Student: A tryptophan ends the chain of this target, an Immunity 22 family protein from Bacillaceae, and lies in the site our nanobody faces.

The target: MKEKVSIWVGNFESKDEFLNYTNTEYTEDGDSISSNFEKDFNLIYYDRDLIEKEWVSQSKNNIKDLLKDFSYIDQLIQQFNYTNCEKKFNAAILIYNMEYNAKERKVKFKSNELEFVGVYQYRISIDDRW

The starting nanobody: QVQLQESGGGLVQAGGSLRLSCAASGNPVIRLIMGWYRQAPGKEREFVAGIVLGVINYADSVKGRFTISRDNAKNTVYLQMNSLKPEDTAVYYCAARRPSETGWYWGQGTQVTVSS

Predicted starting complex, target first:
């Protein structure tokens, strides 16, 4: 079975800027407060337990190097067109089991930016799921 | 690299419940194929339950009684064991593997004993 993952990459001045932009807050009653990331990209329904994100201090010009420790990267990298990017990135967000289909593709604010790269496919093998 | 620490085992009466925990370090659990295995005296280690991303599987012998779950904030995987039977008596092991690797990392095991 092939699964879907939606990927964003970007540049953030600091880890704190990245976390402040991406973290979901919760009320005392347990209701979620949408992050600025979720608001800017109109993310309404996805499994917040299936989000994977990372900020690194040294920007990468190869998306493979940026995502090297992410799950199933070997299957995802074959689908990328950015193996020799002219632009560097220091941040990534992956949402598994979600096909992003809203219109927002890129945001910029201050010295920070985040861009939707695409929806990609991966397979969880029988050996990985028993 | 990846280190796993089980807890929550013990002695329980048949029909009772236990929750096992597997605390991971060295890697976020969202990035790992994680599972529970068990080994009864004189038997081979057998699969109990597994989780990878949003996919969960159980051995037929525990379906409907055991539940695996993942808490990414605590970097921990749980095994909720309900309606325990004497045949569930075993050492329970947490196991983890990166999708790109073939080798498993194992915890030390935690004893579960179900008395009649």
């Amino acid at each position: 079975m092939k699964e879907k993952v939606s990927i964003w990459v970007g540049n953030f001045e600091s880890k704190d800027e990245f976390l402040n932009y991406t973290n979901t807050e919760y009320t005392e009653d347990g209701d979620s407060i949408s992050s600025n990331f979720e608001k800017d990209f109109n993310l309404i329904y996805y499994d917040r337990d299936l989000i994977e994100k990372e900020w690194v201090s040294q920007s990468k010009n190869n998306i493979k190097d940026l995502l090297k420790d992410f799950s199933y990267i070997d299957q995802l990298i074959q689908q990328f067109n950015y193996t020799n990017c002219e632009k560097k990135f220091n941040a990534a967000i992956l949402i598994y089991n979600m096909e992003y289909n809203a219109k927002e593709r890129k945001v910029k604010f201050k010295s920070n930016e985040l861009e939707f790269v695409g929806v990609y496919q991966y397979r969880i093998s029988i050996d990985d799921r028993w | 690299q990846v280190q796993l620490q089980e807890s929550g085992g013990g002695l329980v009466q048949a029909g009772g419940s236990l929750r096992l925990s597997c605390a991971a370090s060295g890697n976020p659990v969202i990035r790992l194929i994680m599972g529970w295995y068990r080994q009864a005296p004189g038997k081979e280690r057998e699969f109990v339950a597994g989780i990878v991303l949003g996919v969960i599987n159980y051995a037929d012998s525990v379906k409907g009684r055991f539940t695996i779950s993942r808490d990414n904030a605590k970097n921990t995987v749980y095994l909720q064991m309900n309606s325990l039977k004497p045949e569930d008596t075993a050492v329970y092991y947490c196991a983890a593997r990166r999708p790109s690797e073939t080798g498993w990392y194992w915890g030390q095991g935690t004893q579960v004993t179900v008395s009649s």

How are mutants judged?

Tutor: Every structure and outcome here comes from computed predictions of the interface, with nothing measured. Each mutant is made from the current lead and compared with it. Numbering runs sequentially along each chain, without an antibody scheme.

Student: Take G to L at position 54 and N to D at 57, in CDR2. G54 grazes target L50 and N97; N57 hydrogen-bonds to target R129's backbone.

Tutor: Predicted affinity is lower. L54 meets target E3, L50 and N97, and D57 meets W130, but the backbone bond disappears, as does binder R97's salt bridge to target D128. Those losses may outweigh the added packing.

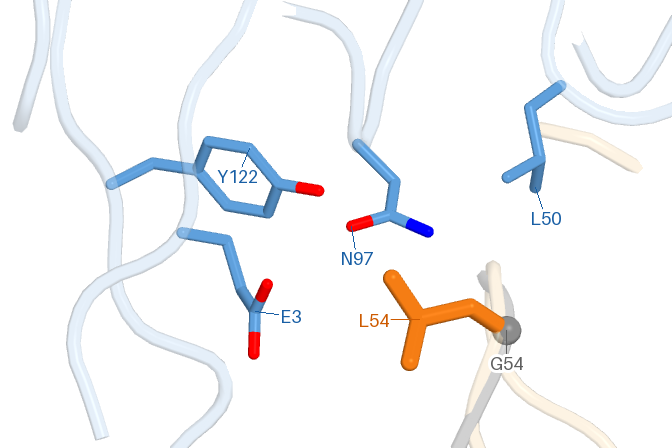
G to L at 54 near target E3, L50 and N97, with the old side chain gray, the new orange and target residues blue. The close-ups each come from a single predicted structure, whose polar contacts are dashed; a bond that most other predictions lack is treated as absent in the text.

Student: What about I to F at 33 and V to A at 52? I33 touches target D128 and W130; V52 touches target Y72 and I124.

Tutor: The modelled interaction gets weaker. No reliable pose emerges, so crowding at 33 or lost packing at 52 is only a guess.

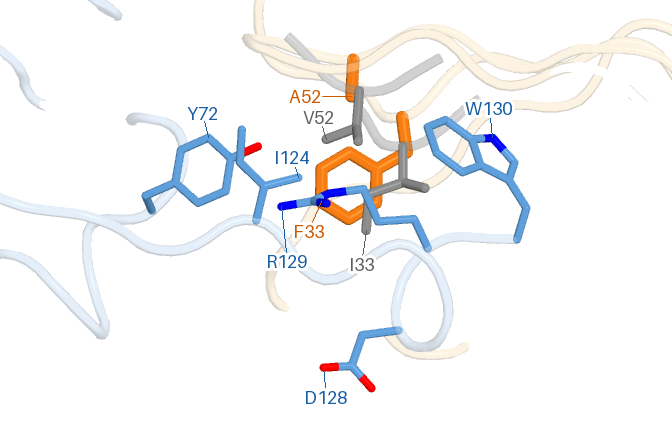
I to F at 33 and V to A at 52, with target Y72, I124 and W130.

Student: And R to Y at 31 with S to E at 100? R31, in CDR1, forms salt bridges with target E52 and E54 and bonds to D69's backbone. S100 has no steady partner.

Tutor: That is computed to be strongly unfavorable. The placement is uncertain, but removing a positive charge and adding a negative one probably suits this acidic surface poorly.

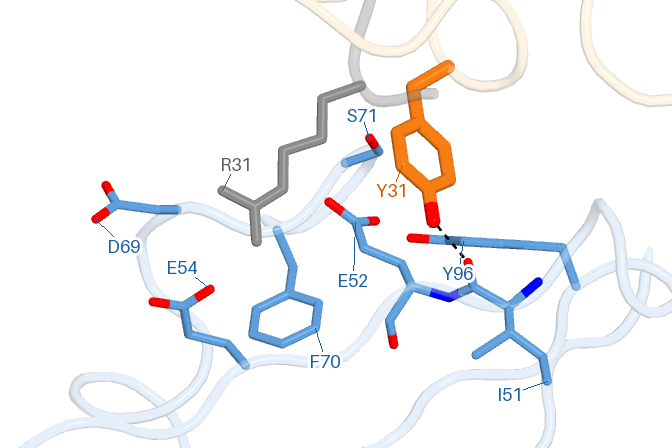
R to Y at 31, with target E52, E54 and D69.

Student: In CDR3, R to I at 97 and S to N at 100? Only R97 has a steady partner, target D128.

Tutor: The pair is predicted to destabilize the complex. Isoleucine cannot form that salt bridge, though no dependable structure confirms this as the cause.

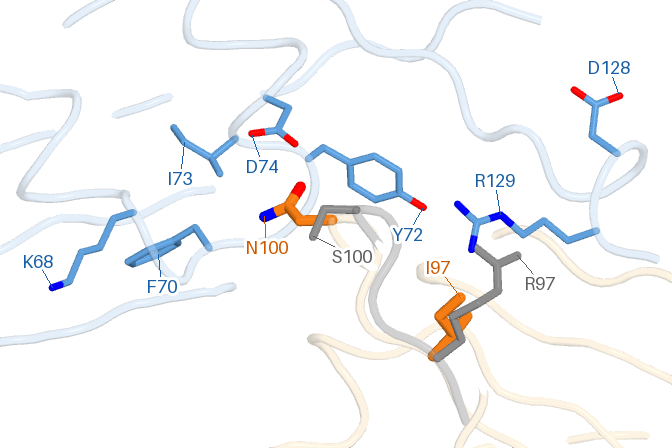
R to I at 97 and S to N at 100, with target Y72, D74 and D128.

Student: Suppose R to K at 31, V to E at 52 and I to T at 56. R31 faces the target's acids, V52 rests on target Y72 and I124, and I56 lacks lasting contacts.

Tutor: Predicted affinity is higher, making this the current lead. K31 keeps a salt bridge to target E52, while T56 stays unengaged. The binder's new E52 hydrogen-bonds to target Y72, S125 and the backbone of S125 and I126. A carboxylate accepts hydrogen bonds well, so this network plausibly helps, though the three mutations aren't separated.

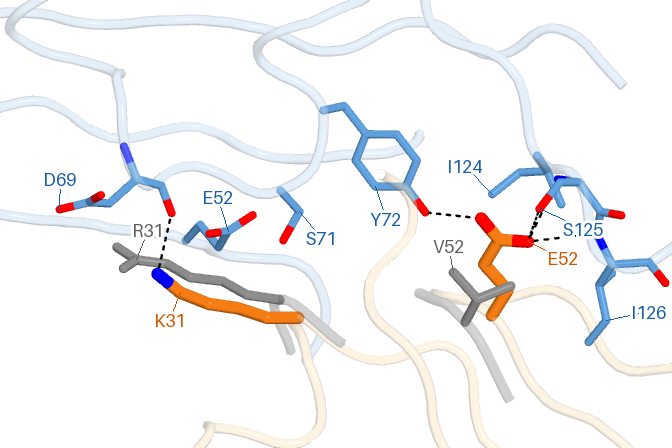
R to K at 31 and V to E at 52, with target E52, Y72, S125 and I126.

Student: Then P to N at 28 and N to G at 57? P28 has no regular partner; N57 now leans on target I126.

Tutor: The modelled interaction gets much weaker. There is no trustworthy pose, but losing proline while adding glycine might loosen the loops.

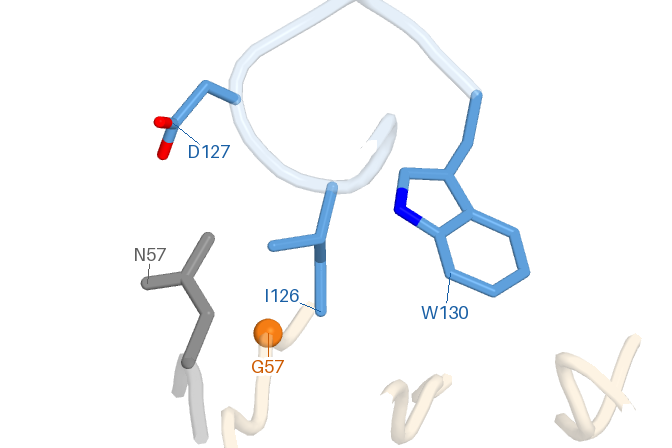
N to G at 57, with target I126, D127 and W130.

Student: How about E to P at 52, L to E at 53 and N to Y at 57? Binder E52 holds that network, L53 sits among target L50, Y72, Y96, Y122 and I124, and N57 touches target I126.

Tutor: Predicted affinity is far lower, and the geometry is unresolved. Proline cannot reproduce glutamate's bonds, and a charge probably fits badly in leucine's largely aromatic pocket.

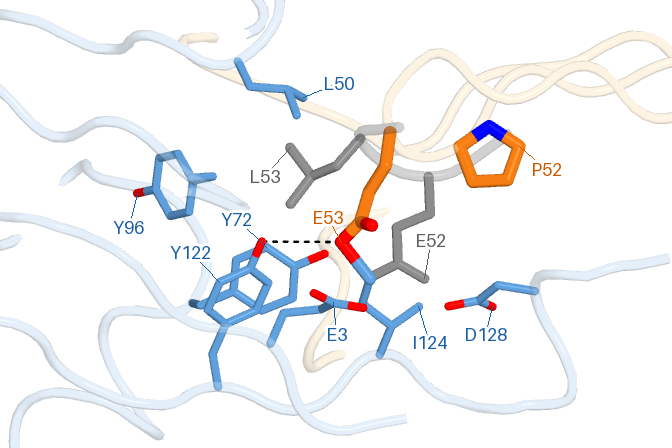
L to E at 53 and E to P at 52, with target L50, Y72, Y96 and Y122.

Student: Consider I to W at 30, S to H at 100 and W to Y at 104. I30 contacts target L50, S100 brushes target D74, and W104 lies against target W130.

Tutor: These are predicted to destabilize the complex greatly. Tryptophan may be too bulky at 30, but without a credible pose the cause stays open.

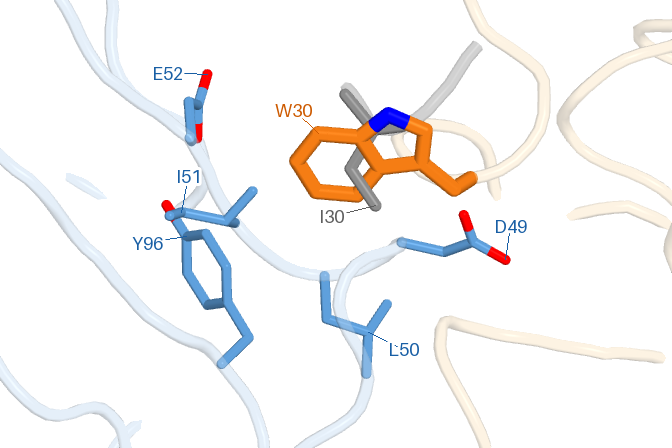
I to W at 30, with target D49, L50 and E52.

Student: And I to R at 30, R to K at 97 and W to Y at 104? I30 and W104 have those same partners; R97 now just reaches target S125.

Tutor: This is computed to be very unfavorable too, with no settled placement. Both mutants replace I30 and W104, suggesting that at least one supplies useful nonpolar packing.

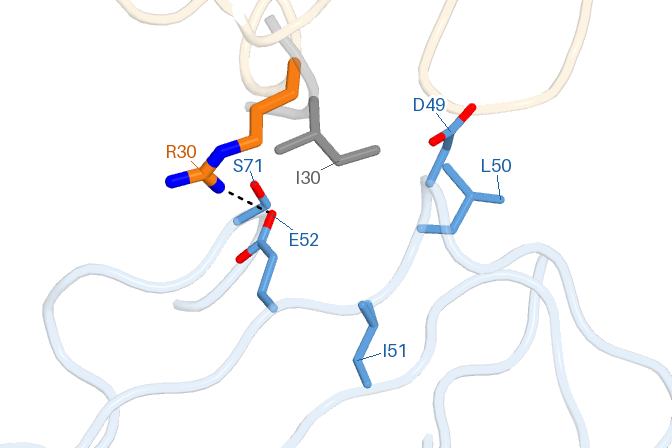
I to R at 30, with target D49, L50 and E52.

Student: What of G to S at 54 and P to T at 99? G54 skims target L50, and P99 rests against target Y72.

Tutor: The modelled interaction gets stronger, and both enter the current lead. S54 hydrogen-bonds to target N97. T99 keeps the Y72 contact and bonds to its backbone, while binder S100 gains a bond to target D74. Small polar side chains seem to add bonds here without crowding.

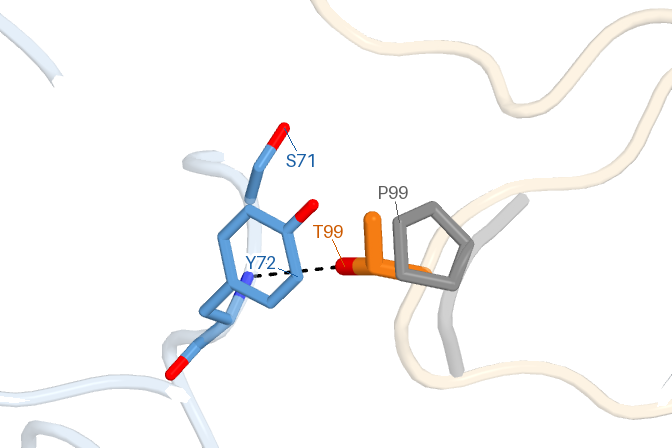
P to T at 99, with target S71 and Y72.

Student: Now S to I at 100 and E to D at 101? S100 has that D74 bond; E101 grazes target R129.

Tutor: They are predicted to stabilize the complex and are carried forward. I100 settles against target D69, binder R98 gains a salt bridge to that aspartate, and D101 has no steady contact. CDR3 may sit better this way, despite losing hydrogen bonds to target D74 and S125.

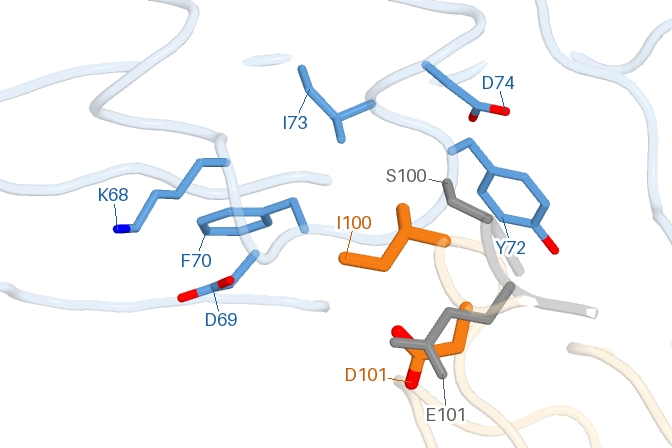
S to I at 100 and E to D at 101, with target D69 and D74.

Student: Take L to F at 53, V to I at 55 and I to V at 100. L53 occupies its pocket, V55 touches target I124 and I126, and I100 touches target D69.

Tutor: Predicted affinity is much lower. F53 keeps the pocket contacts, but I55 shifts to target M1 and V100 to target D74. Binder K31 loses its salt bridges to target E52 and E54. Even conservative mutations may together displace a distant anchor.

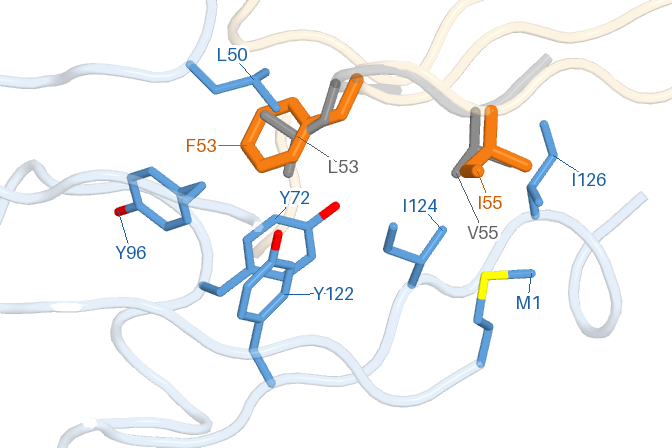
L to F at 53 and V to I at 55, with target M1, Y72, Y96 and I124.

Student: And I to L at 33 with I to T at 100? These isoleucines contact target W130 and D69, respectively.

Tutor: Predicted affinity is about the same, so the current lead stays. L33 still meets W130, and T100 moves to target D74. Binder R98 loses its salt bridge, perhaps offset by a bond from T99's backbone to target R129.

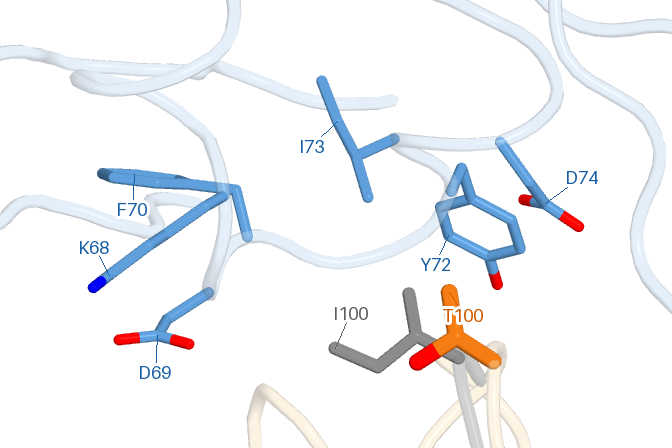
I to T at 100, with target D69 and D74.

Student: What about L to K at 53 and R to P at 97? L53 nestles among target L50 and the tyrosines; R97 brushes target S125.

Tutor: The pair is computed to be highly unfavorable. With no reliable structure, I can only suspect that lysine buries a charge or proline distorts CDR3.

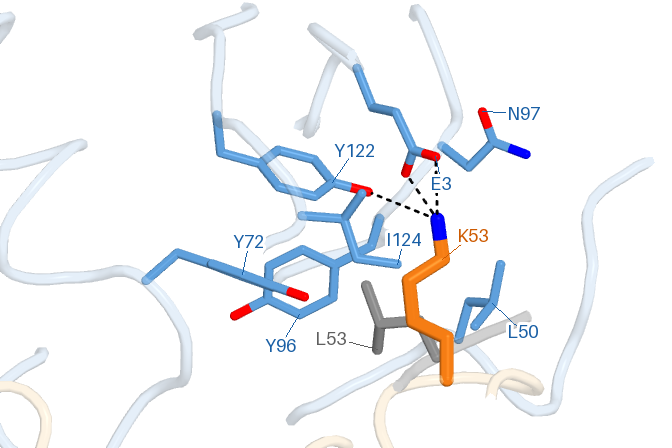
L to K at 53, with target L50, Y72, Y96 and Y122.

Student: Suppose M to V at 34 and N to G at 57. M34 only skims target W130, and N57 target D127.

Tutor: That is computed to be favorable and becomes the current lead. Both new residues graze W130, while binder Y37 and W104 lose their packing against it. Framework R70 gains a bond to target D49's backbone, but the contacts don't clearly explain the gain. Glycine at 57 also accompanied the mutation at 28, so that earlier drop may reflect the loss of P28 or the different background.

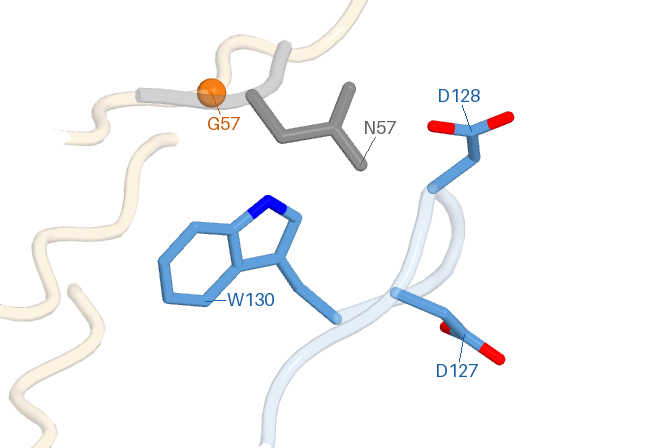
N to G at 57, with target D127, D128 and W130.

Student: Then I to V at 33, E to Y at 52 and G to D at 57? I33 contacts target W130, G57 grazes it, and binder E52 bonds to target Y72 and the backbone of S125 and I126.

Tutor: The modelled interaction gets far weaker. The pose is uncertain, though losing glutamate's network is a plausible contributor.

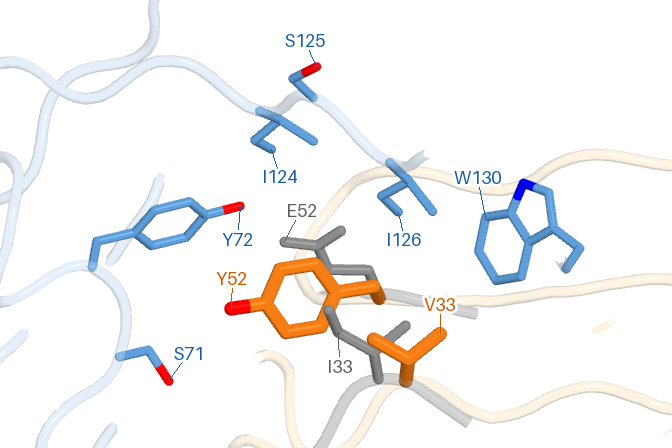
E to Y at 52 and I to V at 33, with target Y72, S125, I126 and W130.

Student: And G to P at 50 with L to P at 53? Binder G50 lightly touches target W130, and L53 fills the tyrosine pocket.

Tutor: They are predicted to destabilize the complex severely. No dependable placement results; two prolines could bend CDR2 and leave the pocket poorly filled.

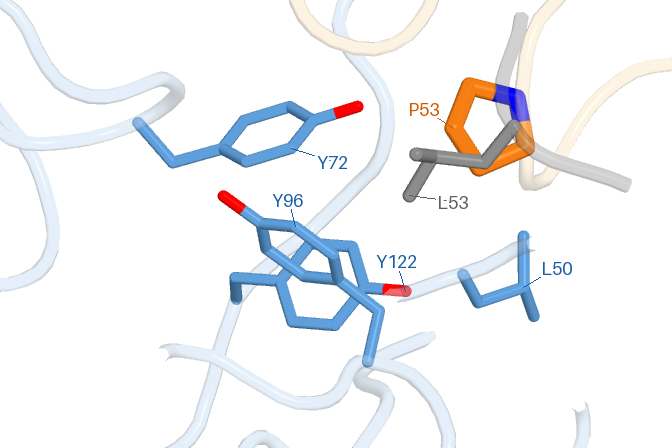
L to P at 53, laid onto the earlier design's pose, with target L50, Y72, Y96 and Y122.

Student: Which design comes out best overall?

Tutor: The lead that gained V34 and G57, which also carries K31, E52, S54, T56, T99, I100 and D101. Its modelled interface is confident, and its predicted affinity is far higher than the starting design's.

Its sequence: QVQLQESGGGLVQAGGSLRLSCAASGNPVIKLIVGWYRQAPGKEREFVAGIELSVTGYADSVKGRFTISRDNAKNTVYLQMNSLKPEDTAVYYCAARRTIDTGWYWGQGTQVTVSS

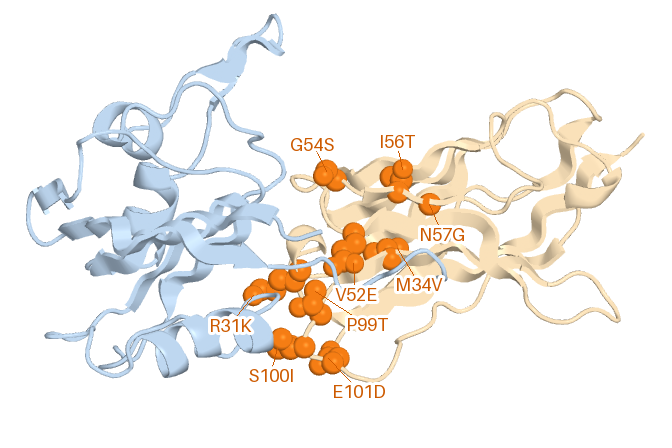
The final complex, target pale blue and binder pale orange, with side chains that differ from the start as orange spheres.

Student: So what does this target want from a binder?

Tutor: The predictions favor leucine at 53 among target L50, Y72, Y96 and Y122, beside glutamate at 52 bonding to target Y72 and the backbone of S125 and I126. They favor positive charges at 31, facing target E52 and E54, and at 98, facing target D69. Small hydroxyl side chains suit 54 and 99. Binder I30, V55 and I100 add packing, with I33 and F47 against target W130.

Because the mutations came in groups, individual preferences remain inferences. Still, the predictions argue against charge, proline or extra bulk at 53, replacing glutamate at 52, removing the charge at 31, and replacing I30 and W104 together.